Interviewer: The starting design is a 93-residue minibinder against UDP-N-acetylmuramoylalanyl-D-glutamyl-2,6-diaminopimelate--D-alanalanyl ligase from Gammaproteobacteria.

Target: MISVTLSKIADVLGAEHRGADLTLDTVITDTRKVTPGCLFVALKGERFDAHDFADKAKANGAGALLVSRPLDIDLPQVIVKDTRQAFGQLAAWVRMQVPARWWR

Starting design: MSKMKRFLLKMKETLEEMKERLEERGGGDPEIAEIIEQIEKLLEEIDRLLEKEGDEEAADKLFDEVFDFLVKYMDYAEDELVFFLQFLFNFPD

Backbone model:
Amino acid sequence: MISVTLSKIADVLGAEHRGADLTLDTVITDTRKVTPGCLFVALKGERFDAHDFADKAKANGAGALLVSRPLDIDLPQVIVKDTRQAFGQLAAWVRMQVPARWWR
Amino acid sequence: MSKMKRFLLKMKETLEEMKERLEERGGGDPEIAEIIEQIEKLLEEIDRLLEKEGDEEAADKLFDEVFDFLVKYMDYAEDELVFFLQFLFNFPD
């Protein structure tokens, strides 16, 4: 089982970190699936931009945001150039933190 | 059943669900057809490993291939990528 701090995520992504630090073990892209203390990653899809739903993510208990622009929301935020690219980078880094053949 | 086999079956289930969802959505879209073709290739690799005993190095490599595929096509695979990330966070030592 692994967890990561928001400040470490910002370091990995080379990104600005605004607000408090916290430890995260959950990453969510859908406001309907937000769990308490999760990192909400705002992705732009074909129909919707999830940045528009960050208030709902906070209301549902998100602990932090990964966004492509600073939002006027009272949550810690990591601000990146492109959240889709950043989510991929984060995913690749998390994969590397789990040792090979961890299912043994 | 080994941990490796359970993991391979879970990858298979996840990719089959993704394929089914894309087939329902994608009538005539050539990008979706290409993604489905890639999923079918990955499913064939998973089936080969399920038939073999204990090739853990190949399974680890296949997981990397599946993971890289999901990242590449994240526009169609957000839920699947989130699932495998949560799996990595929660996997017991």

How does it sit?

Designer: All structures and binding effects here are computed, not measured. Binder helices 1 and 3 meet the target's Trp102 and Trp103, and helix 3 forms salt bridges with target arginines. Helix 4 covers target Phe87, Ala91 and Val94, and the binder's end pairs backbones with target Met1 and Ile2.

Interviewer: The first substitution is K3Q, in helix 1, where Lys3 rests on target Trp103. Is that a better binder?

Designer: No, the two are predicted to be on par. Glutamine keeps the contact, so the charge seems dispensable. The starting design remains the parent, the best so far.

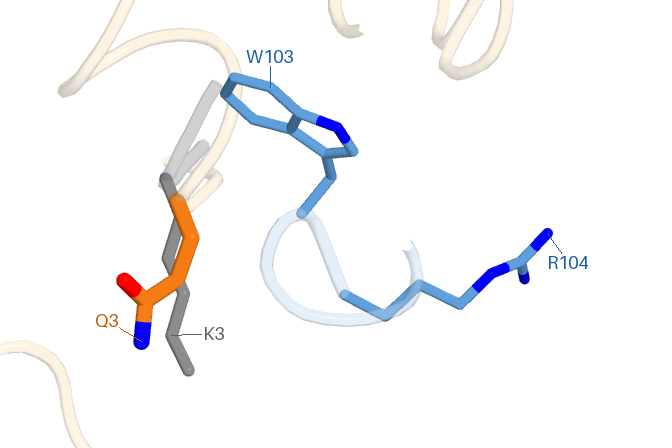
K3Q beside Trp103 and Arg104, with the old side chain gray, the new one orange and target residues blue. Dashes in these pictures mark polar contacts in a single prediction; the text goes by what most predictions agree on, which may be fewer bonds.

Interviewer: In helix 4, Gln86 hydrogen-bonds to the backbone of target Asp25, while Phe89 contacts a patch including target Ile2, Val4 and Val94. Does Q86K+F89I weaken or strengthen the grip?

Designer: It strengthens the predicted grip and becomes the parent. Lys86 only grazes the target. Ile89 covers less surface but retains a backbone hydrogen bond with target Ile2, and binder Asn90 now bonds to target Asp25's backbone. The helix may settle better, though neither substitution can be credited alone.

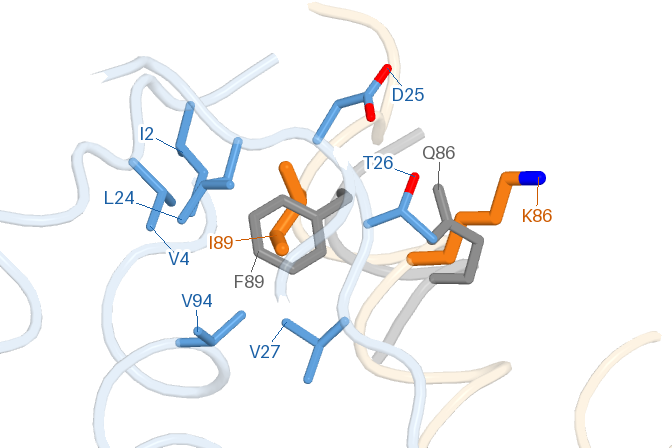
Q86K+F89I among target Ile2, Val4, Asp25, Thr26 and Val94.

Interviewer: Asp79, in helix 4, forms a salt bridge with target Lys33. Tighter or looser after D79S?

Designer: Neither, by prediction, so the parent stays. Serine finds no lasting contact, suggesting that bridge contributes little.

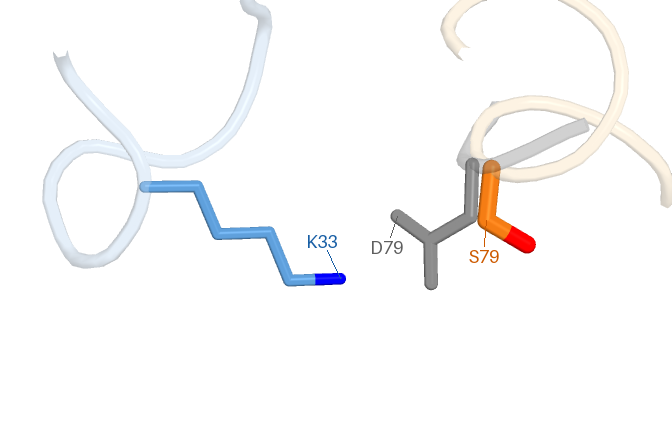
D79S beside target Lys33.

Interviewer: Helix 3's Asp60 pairs with target Arg95 and touches Trp103, and Asn90 has that bond to target Asp25. Does D60E+N90D make a better binder?

Designer: No, a poorer one is predicted. Glu60 touches target Ala100 and Trp103 without the salt bridge, and Asp90 loses the hydrogen bond. A carboxylate near target Asp25 may be unwelcome, but this step cannot separate the two effects.

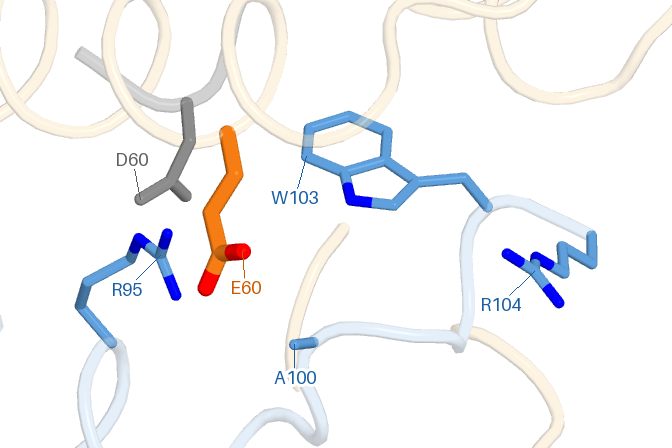
D60E near target Arg95, Ala100 and Trp103.

Interviewer: What does D60Y, replacing the same bridging aspartate, do to the grip?

Designer: The computed grip is essentially unchanged. Tyrosine lies against target Ala100 and Trp103 and hydrogen-bonds to Val98's backbone, perhaps offsetting the lost bridge.

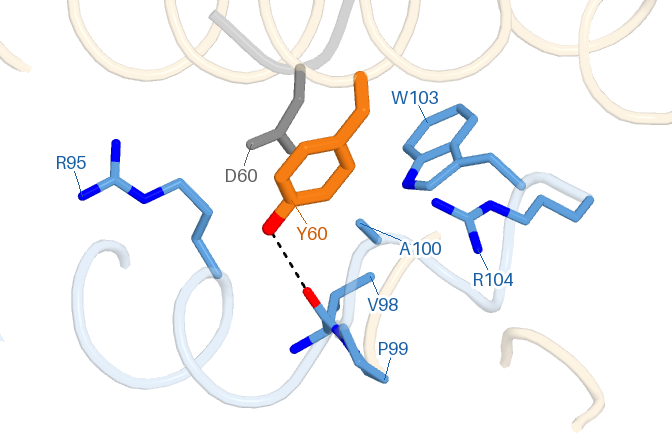
D60Y among target Arg95, Val98, Ala100 and Trp103.

Interviewer: Ala59 in helix 3 touches target Trp103. Glu78 in helix 4 meets target Leu43 and pairs with Arg84. Tighter or looser after A59N+E78V?

Designer: Looser, in the prediction. Asn59 still touches the tryptophan, while Val78 contacts target Thr29 and Leu43 but cannot form a salt bridge. Either that loss or a polar amide crowding the ring could be responsible.

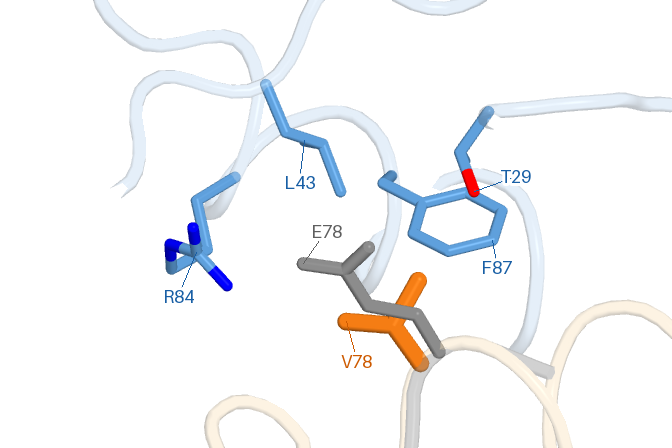
E78V near target Thr29, Leu43 and Arg84.

Interviewer: D79E lengthens the partner of target Lys33. Is it better than the parent?

Designer: No, they are expected to bind alike. Glutamate preserves the bridge, so the extra reach apparently adds nothing.

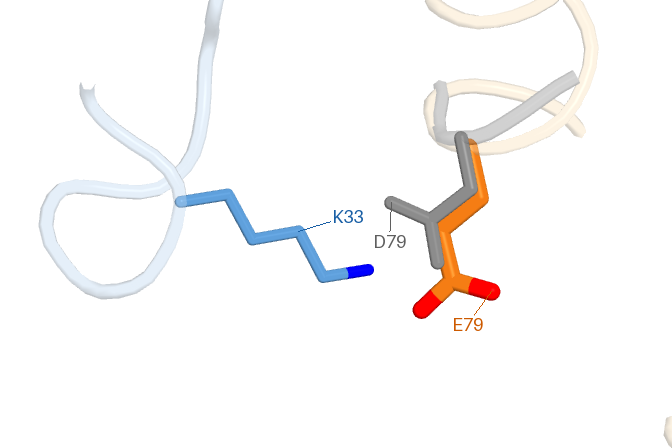
D79E beside target Lys33.

Interviewer: Helix 3's Asp64 also bridges to target Arg95. Does D64E weaken or strengthen the hold?

Designer: Neither, as modelled. The bridge survives, and either acid seems to serve. Binder Asp60 picks up contacts with target Arg101, without evident benefit.

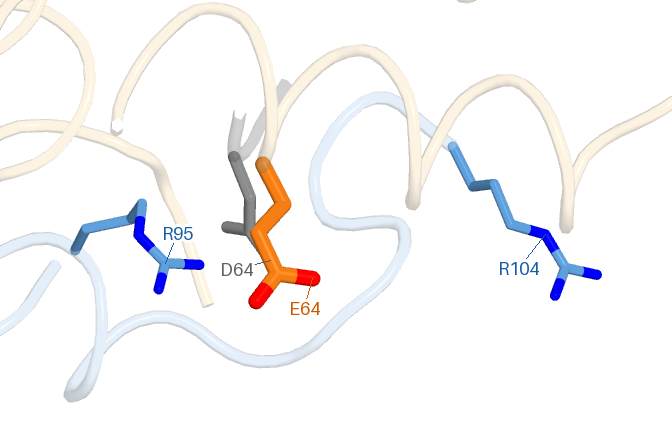
D64E near target Arg95 and Arg104.

Interviewer: In helix 4, Leu85 sits among target Val27, Phe87, Ala91 and Val94, and Ile89 against target Ile2, Val4 and Asp25. Tighter or looser with L85Y+I89V?

Designer: Predicted binding is looser. Tyr85 adds target Leu90, while Val89 keeps the backbone bond and trades packing against target Ile2 for Val94. A bulky, hydroxyl-bearing ring may suit this nonpolar patch poorly, but the shorter valine could also be to blame.

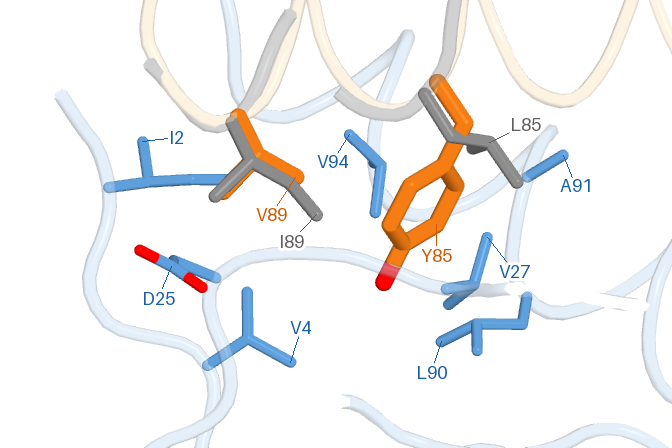
L85Y+I89V among target Ile2, Val4, Val27, Leu90 and Val94.

Interviewer: One turn away, Leu81 leans on target Phe87. Is the L81F version a better binder?

Designer: No, it is computed to be poorer. The ring also reaches target Ala91, but binder Met74 loses target Arg84, and binder Ile89 stops packing against target Ile2. The added bulk probably disturbs the surrounding fit.

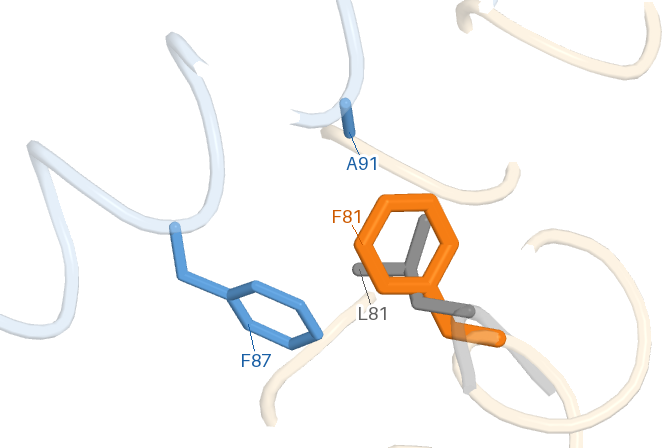
L81F beside target Phe87 and Ala91.

Interviewer: Back to Asp60, beside target Arg95 and Trp103. Does D60M weaken or strengthen the grip?

Designer: It strengthens the modelled grip and joins Q86K+F89I in the parent. Methionine gives up the salt bridge and keeps the tryptophan contact. Elsewhere, binder Phe7 reaches target Val98, and binder Asp93 gains a salt bridge to target Arg101 and a hydrogen bond to Trp102. A flexible, nonpolar chain may suit the indole ring better than an acid or a rigid tyrosine, though those other gains could matter too.

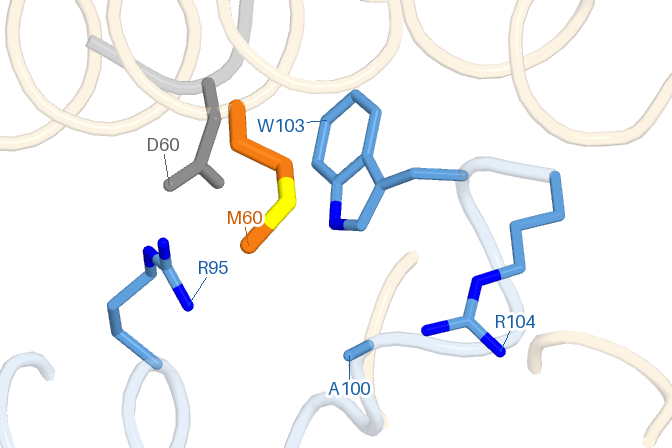
D60M near target Arg95, Ala100 and Trp103.

Interviewer: Helix 4's Val82 touches target Val27 and Ile28. Tighter or looser after V82I?

Designer: Looser is the prediction. Isoleucine shifts to target Thr29 and Phe87, and binder Phe7 loses target Val98. There may be too little room for an extra carbon.

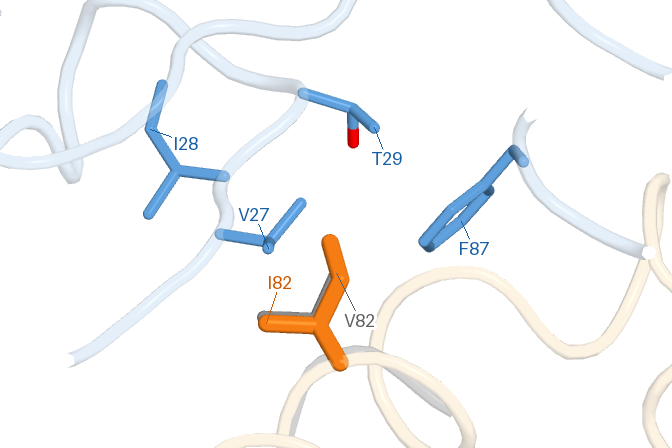
V82I among target Val27, Ile28, Thr29 and Phe87.

Interviewer: Phe63, in helix 3, lies against target Arg95 and Trp103. Does F63M give a better binder?

Designer: No, it is predicted to match the parent. Methionine keeps both contacts and adds target Val98, while contacts elsewhere come and go. An aromatic ring seems optional here.

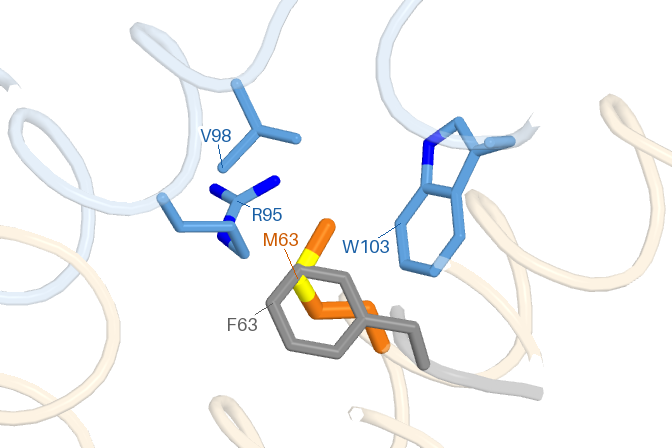
F63M near target Arg95, Val98 and Trp103.

Interviewer: In the same helix, Glu56 rests on target Trp103 and Arg104. How does E56Q affect the grip?

Designer: The expected grip is about the same. Glutamine retains only the tryptophan, suggesting that the charge and the arginine contact matter little.

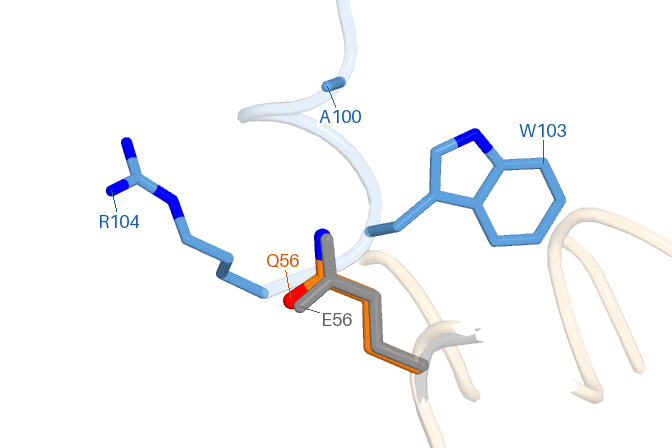
E56Q near target Ala100, Trp103 and Arg104.

Interviewer: V82A shortens the valine facing target Val27 and Ile28. Tighter or looser?

Designer: Tighter, as computed, and it becomes the parent. Alanine merely brushes target Val27 and Phe87, but binder Asp79 gains a hydrogen bond to target Thr29, and binder Asp75 settles against target Arg84. Together with the isoleucine result, this suggests that a small residue lets helix 4 seat better.

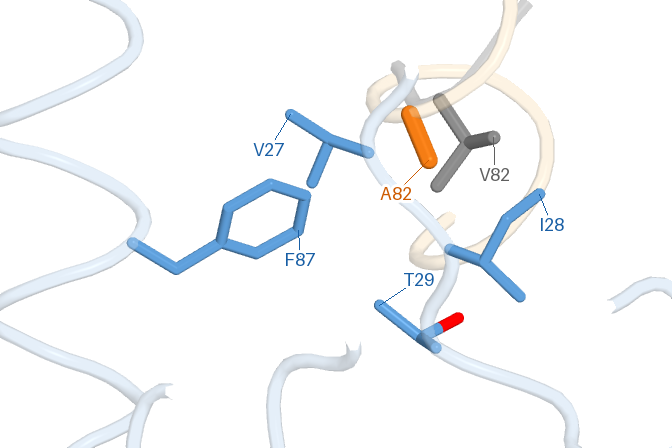
V82A among target Val27, Ile28, Thr29 and Phe87.

Interviewer: Ile89 now contacts target Val4, Asp25 and Val94, besides its backbone bond to Ile2. Is I89L a better binder?

Designer: No, its predicted binding is poorer. Leucine keeps the bond and leans onto target Ile2, but loses Val4. Isoleucine's branch near the backbone probably fits this spot better.

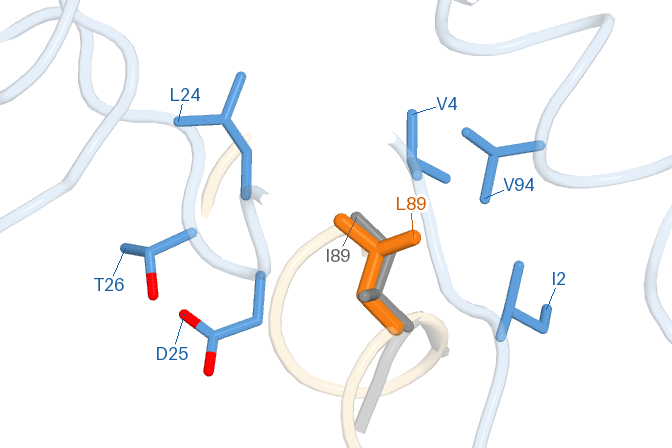
I89L among target Ile2, Val4, Asp25 and Val94.

Interviewer: Which design comes out best overall?

Designer: The one carrying D60M+V82A+Q86K+F89I, which is predicted to bind far better than the start, with a confidently modelled interface.

Final design: MSKMKRFLLKMKETLEEMKERLEERGGGDPEIAEIIEQIEKLLEEIDRLLEKEGDEEAAMKLFDEVFDFLVKYMDYAEDELAFFLKFLINFPD

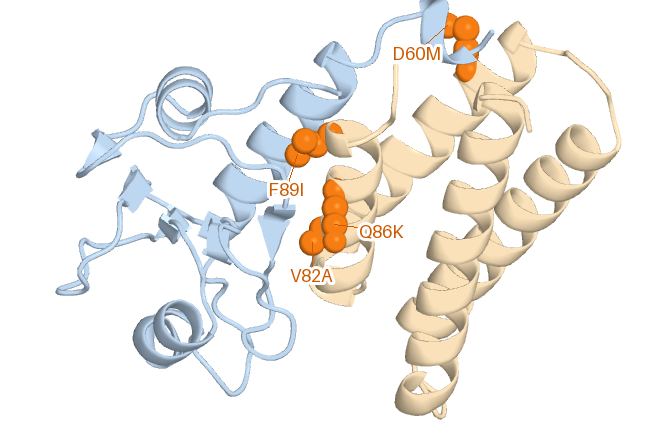
The final complex, with the target pale blue, the binder pale orange and the side chains changed by D60M+V82A+Q86K+F89I as orange spheres.

Interviewer: What does this target want from a binder?

Designer: The predictions favor a nonpolar, carefully sized face on helix 4: leucines at 81 and 85 over target Phe87 and Ala91, a small alanine at 82, and isoleucine at 89 against target Val4 and Val94. They also favor methionine at 60, joining binder Met4, Phe7 and Phe63 around target Trp103.

Around that core, the favored design keeps Glu78 paired with target Arg84, an acid at 64 for target Arg95, Asn90 bonded to target Asp25, and backbone pairing with the target's first residues. Charge seems optional at binder positions 3, 56 and 79.

The predictions argue against extra bulk at 81 or 82, and against leucine at 89. They also disfavor D60E+N90D, A59N+E78V and L85Y+I89V, although each is known only as a pair.